User: The target is the bacterial FAD assembly factor SdhE: MADQAKLNRLFWHSRRGMRELDLLLVPFVQDVYPSLSEPDQVLYEAFLKMEDQDLYSLLMRRVEAREPGLQRIIDLILDHARG

The starting antibody Fv is: VH: EVQLVESGGGLVQPGGSLRLSCAASGFTLSDYLMNWVRQAPGKGLEWVGEIAQKVFRGTTHYAESVKGRFTISRDDSKNSLYLQMNSLKTEDTAVYYCARFGVLSPGVPESERTRWPWGQGTTVTVSS VL: DIVMTQTPLSLSVTPGQPASISCKSSQSLLLRLGKNALNWVLQKPGQSPQRLIYEASNRASGVPDRFSGSGSGTDFTLKISRVEAEDVGVYYCMQNFKGATFGQGTKLEIK

This is the structural model for those sequences.
């Protein structure tokens, strides 16, 4: 019950309504997030709190993610997107 | 070593079309945000457009001066980038470069991460 | 398109003297995460452009510490504390907030 409600909220926050972001985040939250370690789950949750332009700039690698945790979650998302 | 080589430039009349190619070696082109930039004779650099990494399914963006006339595409099997130019105007006369902007993942050496590979350019002349 | 405006368009500097180049954007380049999507690049005669500064104030690898970038939002500055002969070329500011746009360029010459 509580776990399903959390997953529903994360899916909602992962679906940004921007095609480029939805292509990466929706599959990630469905396929990868449930099996992530708790620290990695926290990283994804923090990542989703950013604005769409920030998320897009980071995932496109227009700007550098120097924080190790931010870089880690970006890498996990991009690795899943690449297959 | 990382290389970008442009080709396909030439002389074309106003209203004509031309297709430029950019062959990449030393890296997988589809993993990177790629750009076309031009430089008119004696002028500064002008961004033409970009194509996103393969994971973004070929999303493109263009400068207003070329939107609707130019199309960027990619052929992953040939590791090549293309610029289709239609409805050419005299102000499109320039050397055209392909370039890899952006940053790389942390596992890449610092010198490579800040590196901005450019091609040597291919010249397009639009004249009557 | 985001318009980038540089001043001055030309500088003539005695070696050892400082130089300063201003860049203004038509809209803010500050991302909500606190990073400015602004680069400074140098195109030396006959060479491809090289990135000097990224995210407004970070020096790229191998760039001497006499180069510094500052500013945020819409107003940015590149400073060279002591100009050397090897610094000649055209300097561009370049936004990568949305697409990319270059300023007009600033030609640096030695007196």
């Amino acid at each position: 019950m509580a776990d399903q409600a959390k997953l529903n909220r994360l899916f909602w926050h992962s679906r940004r309504g921007m095609r480029e972001l939805d292509l990466l985040l929706v599959p990630f939250v469905q396929d990868v997030y449930p099996s992530l370690s708790e620290p990695d789950q926290v990283l994804y949750e923090a990542f989703l709190k950013m604005e769409d332009q920030d998320l897009y700039s980071l995932l496109m690698r227009r700007v550098e993610a120097r924080e190790p945790g931010l870089q880690r979650i970006i890498d996990l998302i991009l690795d899943h997107a690449r297959g | 070593e990382v290389q970008l080589v442009e080709s396909g430039g030439g002389l074309v009349q106003p209203g004509g079309s031309l297709r430029l190619s950019c062959a990449a070696s030393g890296f997988t082109l589809s993993d990177y945000l790629m750009n076309w930039v031009r430089q008119a004779p004696g002028k500064g650099l002008e961004w033409v457009g970009e194509i996103a990494q393969k994971v973004f399914r070929g999303t493109t963006h263009y400068a207003e001066s070329v939107k609707g006339r130019f199309t960027i595409s990619r052929d992953d099997s040939k590791n090549s980038l293309y610029l289709q130019m239609n409805s050419l105007k005299t102000e499109d006369t320039a050397v055209y470069y392909c370039a890899r902007f952006g940053v790389l993942s942390p596992g890449v050496p610092e010198s490579e991460r800040t590196r901005w590979p450019w091609g040597q350019g291919t010249t397009v002349t639009v004249s009557s | 398109d985001i318009v980038m405006t540089q001043t001055p368009l030309s500088l003539s500097v005695t070696p050892g003297q400082p130089a300063s180049i201003s860049c203004k954007s038509s809209q803010s380049l500050l991302l909500r995460l606190g990073k400015n999507a602004l680069n400074w690049v140098l195109q030396k005669p006959g060479q491809s452009p090289q990135r000097l500064i990224y995210e407004a104030s970070n020096r790229a690898s191998g760039v001497p510490d006499r180069f510094s970038g500052s500013g945020s939002g819409t107003d940015f500055t590149l400073k060279i504390s002591r100009v050397e002969a090897e610094d000649v070329g055209v300097y561009y500011c370049m936004q990568n907030f949305k697409g990319a746009t270059f300023g007009q360029g600033t030609k640096l010459e030695i007196k």

Model: All structures and binding changes here are computational predictions, not measurements.

User: Numbering each chain sequentially, what does VH Leu33Trp/VL Lys35Asn do in the first round?

Model: VH Leu33 rests against target Met60, while VL Lys35 touches target Val63 and hydrogen-bonds to the Glu64 backbone. The pair ranks far worse than the start, which stays as the template, the best design so far and the basis for the next edits. No reliable pose emerges, so crowding by tryptophan and loss of the lysine's bond are only possibilities.

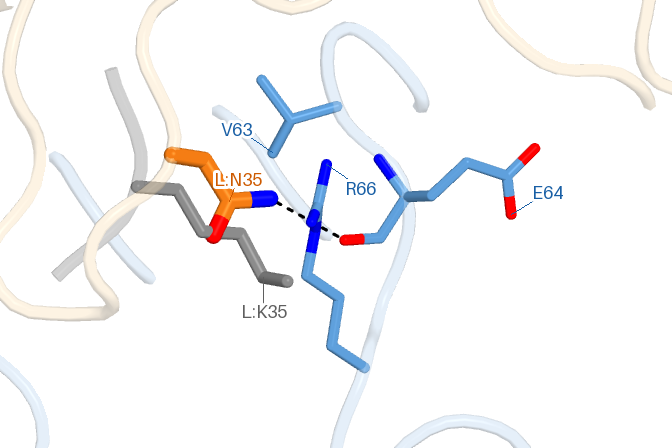
VL Lys35Asn is shown with the old side chain gray, the new one orange, and target Val63, Glu64 and Arg66 blue. Dashes in these pictures mark polar contacts in a single prediction; a bond that most other predictions lack is treated as absent in the text.

User: What about VL Gly99Tyr?

Model: This CDR-L3 glycine hydrogen-bonds through its backbone to target Arg62. Tyrosine is predicted to diminish binding. The variant cannot be placed with confidence, but a large ring may not fit where the backbone comes so close to the target.

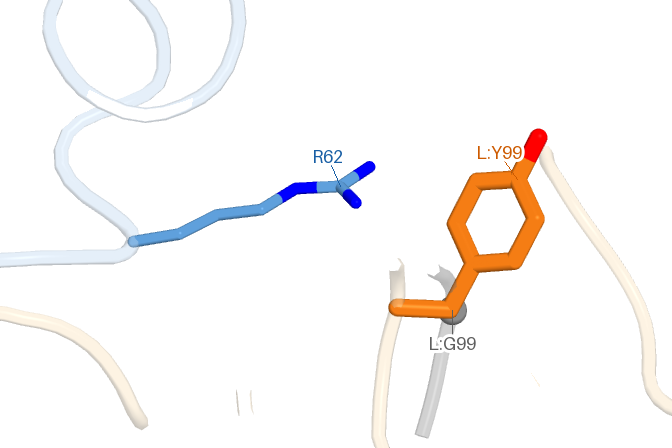
VL Gly99Tyr is shown beside target Arg62.

User: And VH Thr59Asp?

Model: The threonine, in CDR-H2, lies against target Glu20. The edit is expected to hurt. Aspartate forms a salt bridge with target Arg19, and another appears between VH Glu110 and target Arg66. However, the new negative charge sits near target Glu20, and that repulsion may outweigh the gains.

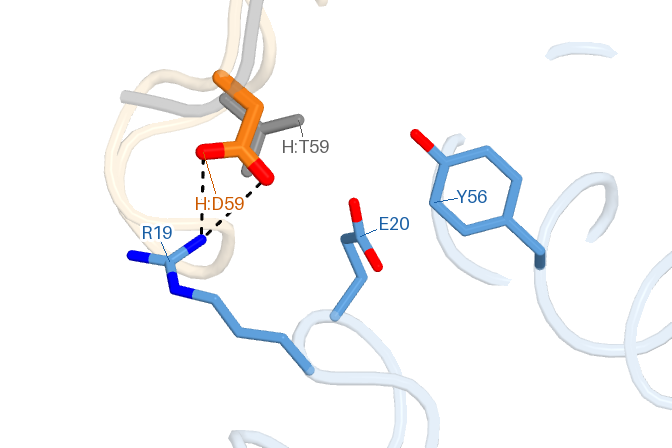
VH Thr59Asp appears with target Arg19, Glu20 and Tyr56.

User: How does VH Leu104Asp fare?

Model: This CDR-H3 leucine only grazes target Arg61. The variant ranks about the same, so the template stays. The aspartate's backbone hydrogen-bonds to target Arg61, and VH Glu110 pairs with target Arg66, but these added contacts bring no clear predicted benefit.

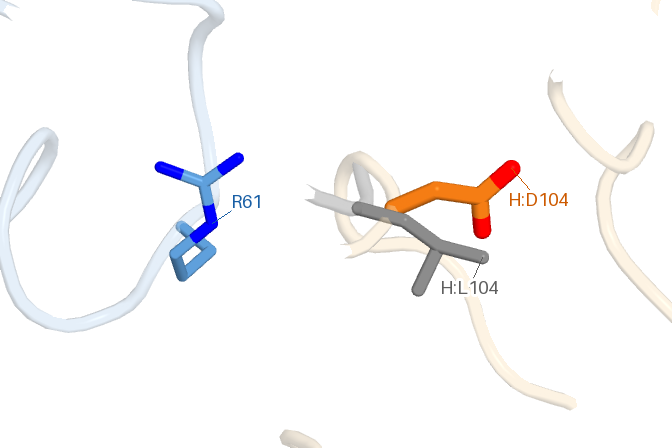
VH Leu104Asp is drawn next to target Arg61.

User: What about VH Arg57Gly/VL Leu33Asn?

Model: VH Arg57, in CDR-H2, leans on target Leu23. VL Leu33, in CDR-L1, touches target Asp54 and Leu58, and its backbone hydrogen-bonds to that aspartate. Together the edits are predicted to diminish binding sharply. There is no dependable pose; lost nonpolar contact at either site could be responsible, since glycine has no side chain and asparagine offers a polar amide in place of a hydrocarbon branch.

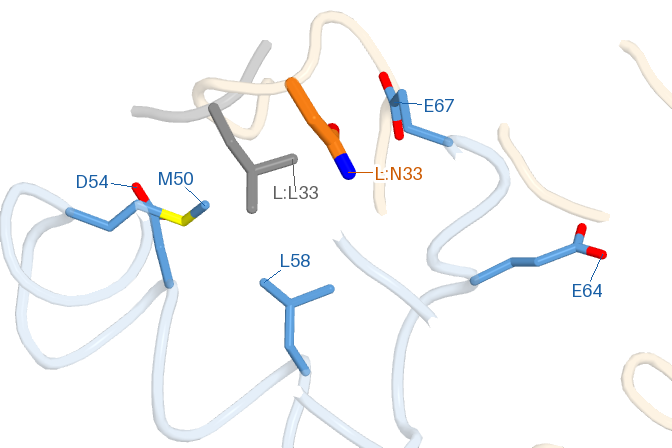
VL Leu33Asn is laid onto the template's pose, with target Met50, Asp54 and Leu58.

User: And VH Val55Thr/VL Phe97Trp?

Model: VH Val55 nestles against target Leu24, Ala81 and Arg82, while VL Phe97 touches target Gln53 and hydrogen-bonds to it through the backbone. This round ranks far worse and gives no trustworthy pose. Threonine's hydroxyl in a largely nonpolar patch or an oversized ring in CDR-L3 might explain it.

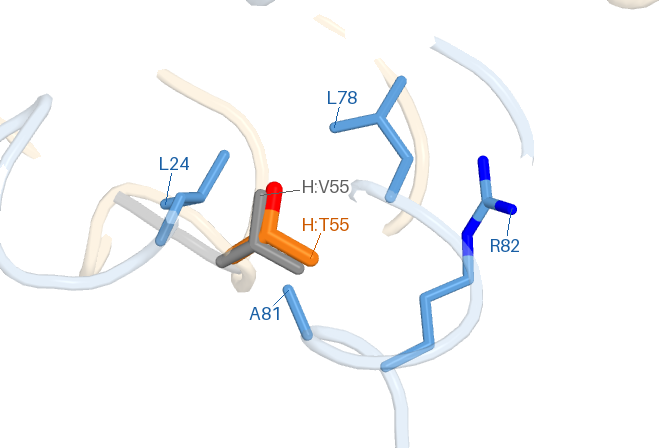
VH Val55Thr appears among target Leu24, Leu78, Ala81 and Arg82.

User: What happens with VL Tyr54Glu?

Model: This framework tyrosine hydrogen-bonds to target Glu64. Predicted binding is essentially unchanged, and the edit is not kept. The new glutamate and VL Glu55 both form salt bridges with target Arg66. Perhaps the costs cancel them: the new charge lies near target Glu64, whose backbone also loses its bond to VL Lys35.

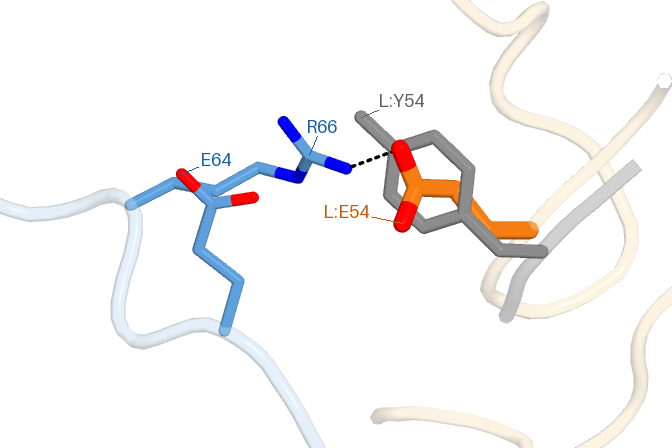
VL Tyr54Glu is shown with target Glu64 and Arg66.

User: How does VH Leu104Gly turn out?

Model: The leucine makes only marginal contact with target Arg61. Replacing it with glycine is predicted to boost binding, and this variant becomes the template. Glycine also scarcely meets that arginine, so contacts do not explain the gain. It may allow a CDR-H3 shape less accessible to leucine or aspartate.

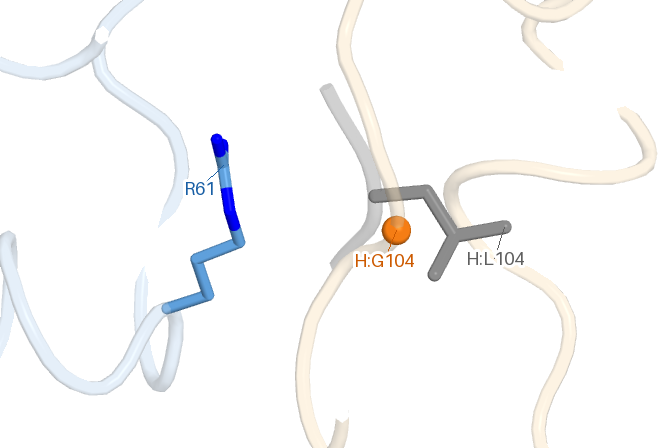
VH Leu104Gly is drawn beside target Arg61.

User: What does VH Phe56Leu do?

Model: This CDR-H2 ring sits among target Glu20, Leu24, Tyr56, Leu59 and Met60. Leucine ranks worse than the new template. It no longer reaches target Tyr56 or Leu59, suggesting an underfilled pocket that contacts gained elsewhere cannot offset.

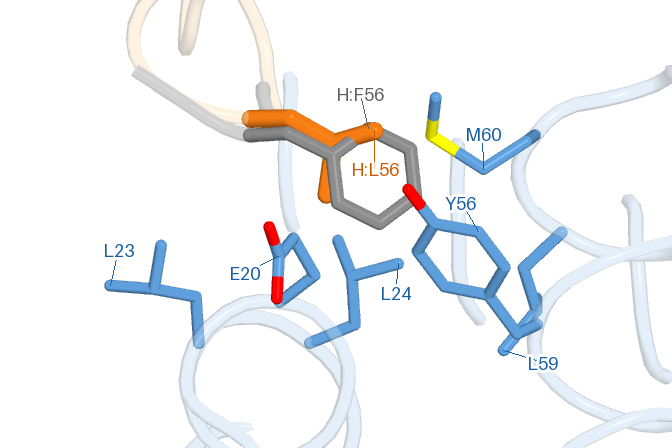
VH Phe56Leu appears with target Glu20, Leu24, Tyr56, Leu59 and Met60.

User: And VL Leu31Asp/VL Lys35Leu?

Model: Both residues sit in CDR-L1. VL Leu31 touches target Gln53, Ser57 and Val63; VL Lys35 meets target Val63 and hydrogen-bonds to the Glu64 backbone. The pair is expected to hurt greatly. No reliable pose results, and this round alone cannot separate the possible cost of burying a charge from that of losing a hydrogen bond.

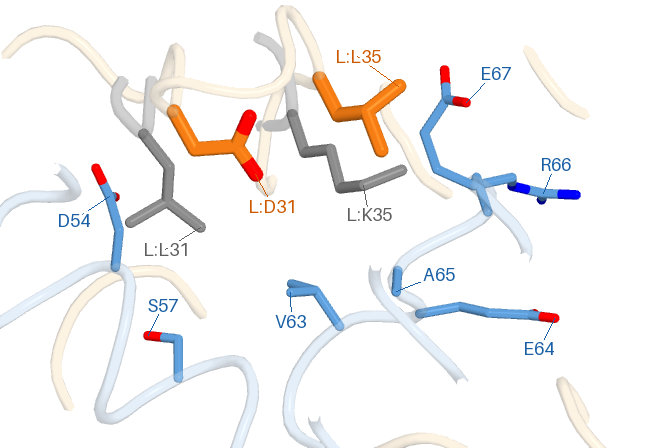
VL Leu31Asp/VL Lys35Leu is shown with target Asp54, Ser57, Val63 and Glu64.

User: How about VH Arg57Gly/VH Pro106Lys?

Model: The arginine contacts target Leu23, and the CDR-H3 proline touches target Gln71. The variant ranks far worse, and its placement is uncertain. Both edits could loosen their loops, one by adding a flexible glycine and the other by removing a rigid proline. VH Arg57Gly is now shared by two poorly ranked pairs, which is suggestive but not proof.

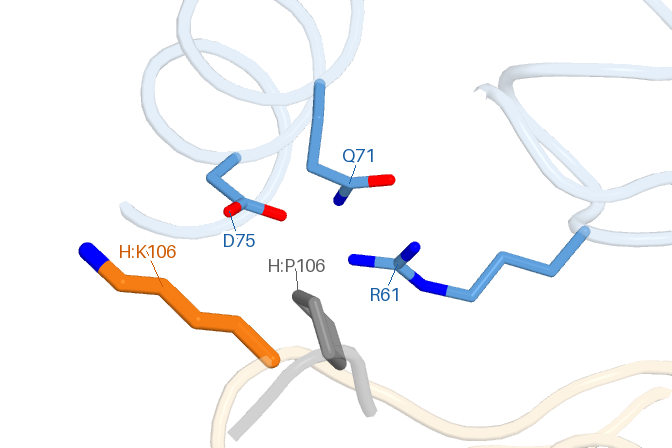
VH Pro106Lys is drawn with target Arg61, Gln71 and Asp75.

User: What happens with VH Phe56Pro?

Model: Phenylalanine fills the pocket around target Leu24, Tyr56, Leu59 and Met60. Proline is predicted to diminish binding severely, leaving no credible pose. It probably both empties the pocket and distorts the backbone, which would account for its faring worse than leucine.

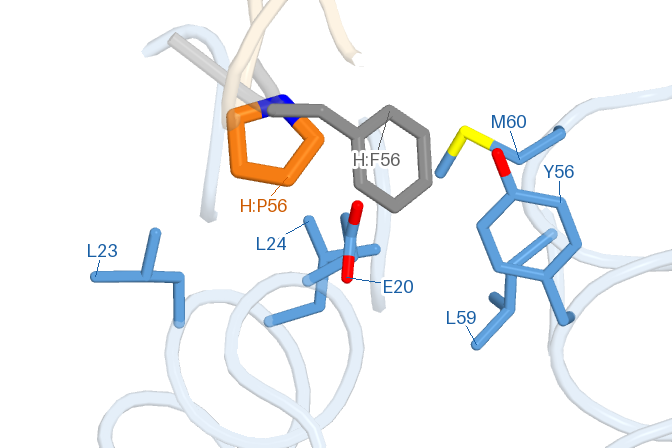
VH Phe56Pro appears near target Leu24, Tyr56, Leu59 and Met60.

User: And VH Phe56Trp?

Model: The same phenylalanine, lying between target Glu20 and Met60, is replaced, and the result ranks worse. Tryptophan keeps its contacts and adds target Leu21, while VH Thr59 loses touch with target Glu20. The larger ring may fit only by displacing its neighbours. With leucine and proline also losing ground, the pocket seems best matched to phenylalanine.

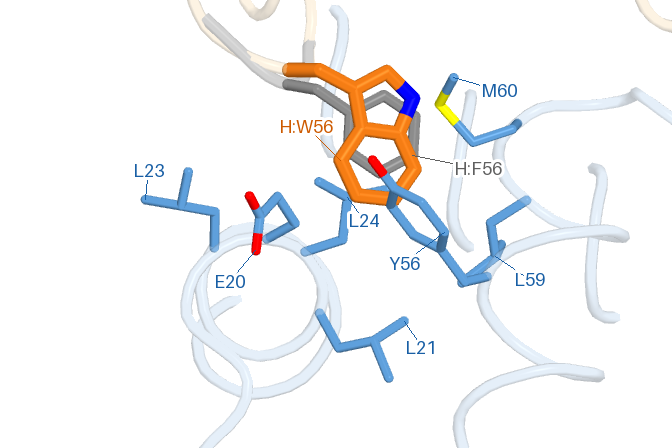
VH Phe56Trp is shown with target Glu20, Leu21, Leu24, Tyr56 and Met60.

User: What about VH Val55Gly/VH Phe56Leu?

Model: In this template the valine touches target Ala81 and Arg82, beside the phenylalanine's pocket. The pair is expected to hurt. Glycine only skims the surface, leucine again misses target Tyr56 and Leu59, and VH Gln53 loses its bond to the target Met60 backbone. CDR-H2 probably fits less snugly.

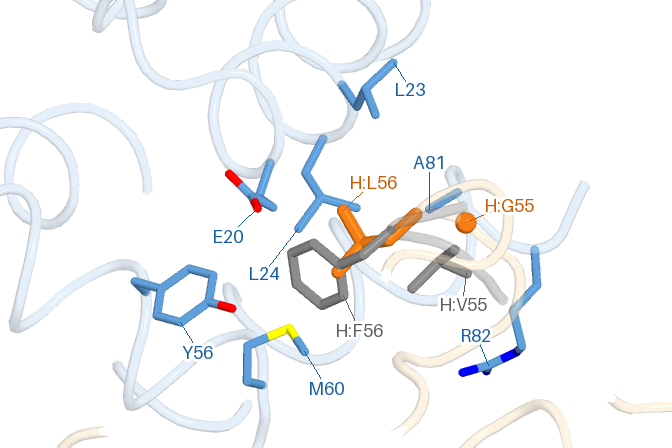
VH Val55Gly/VH Phe56Leu appears with target Leu24, Tyr56, Met60, Ala81 and Arg82.

User: How does VL Arg32Ala/VL Lys98Glu fare?

Model: VL Arg32 touches target Glu51 and Asp54, hydrogen-bonding to the latter through its backbone; VL Lys98, in CDR-L3, has no consistent target contact. The pair ranks better and becomes the template. Alanine keeps the target Asp54 contacts, and the packing of VL Leu33 shifts from that residue to target Leu70. The arginine side chain seems dispensable, but neither edit can be credited alone.

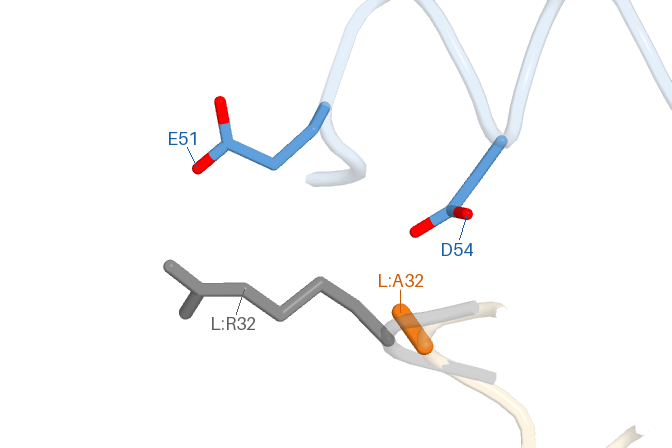
VL Arg32Ala is drawn beside target Glu51 and Asp54.

User: And VL Lys35Leu by itself?

Model: The lysine touches target Val63 and hydrogen-bonds to the Glu64 backbone, with its charge near target Arg66. Leucine is predicted to boost binding and is kept. It lies along target Val63, Glu64 and Ala65. Nonpolar contact and relief of repulsion plausibly outweigh the lost bonds, including those from VH Glu110 and VL Tyr54 to target Arg66. This points to VL Leu31Asp as the problem in the earlier pair, although the template has since changed.

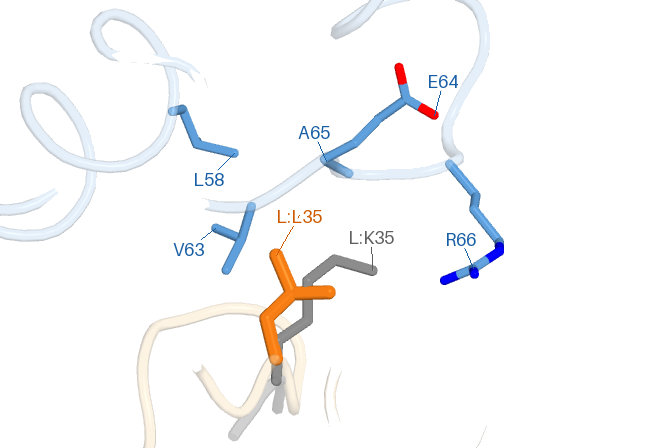
VL Lys35Leu is shown with target Val63, Glu64, Ala65 and Arg66.

User: Which design ranks best overall?

Model: The one carrying VH Leu104Gly/VL Arg32Ala/VL Lys35Leu/VL Lys98Glu ranks far better than the start, with a confidently predicted interface: VH: EVQLVESGGGLVQPGGSLRLSCAASGFTLSDYLMNWVRQAPGKGLEWVGEIAQKVFRGTTHYAESVKGRFTISRDDSKNSLYLQMNSLKTEDTAVYYCARFGVGSPGVPESERTRWPWGQGTTVTVSS VL: DIVMTQTPLSLSVTPGQPASISCKSSQSLLLALGLNALNWVLQKPGQSPQRLIYEASNRASGVPDRFSGSGSGTDFTLKISRVEAEDVGVYYCMQNFEGATFGQGTKLEIK

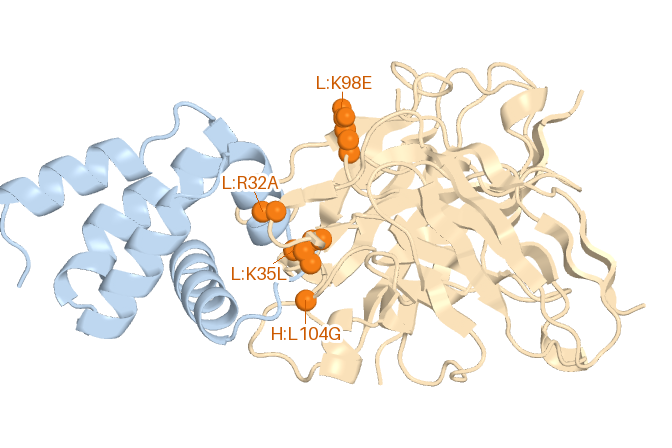
The final complex shows the target pale blue, the binder pale orange, and side chains that differ from the start as orange spheres.

User: What does this target want from a binder?

Model: The predictions favor phenylalanine at VH 56, in the pocket around target Leu24, Tyr56, Leu59 and Met60, flanked by VH Val55 and Arg57. The target loop from Arg61 to Arg66 is held by salt bridges from VH Glu50 and Arg113 and backbone hydrogen bonds from VH Val103 and VL Gly99. Glycine is favored at VH 104, and leucines at VL 31, 33 and 35 cover largely nonpolar surface. VL Ala32 and Glu98 are supported only as a pair.

The predictions argue against resizing VH Phe56, adding a large ring at VL 99, placing an acid at VH 59, or keeping lysine at VL 35 near target Arg66. Less directly, they disfavor an acid at VL 31 and glycine at VH 57.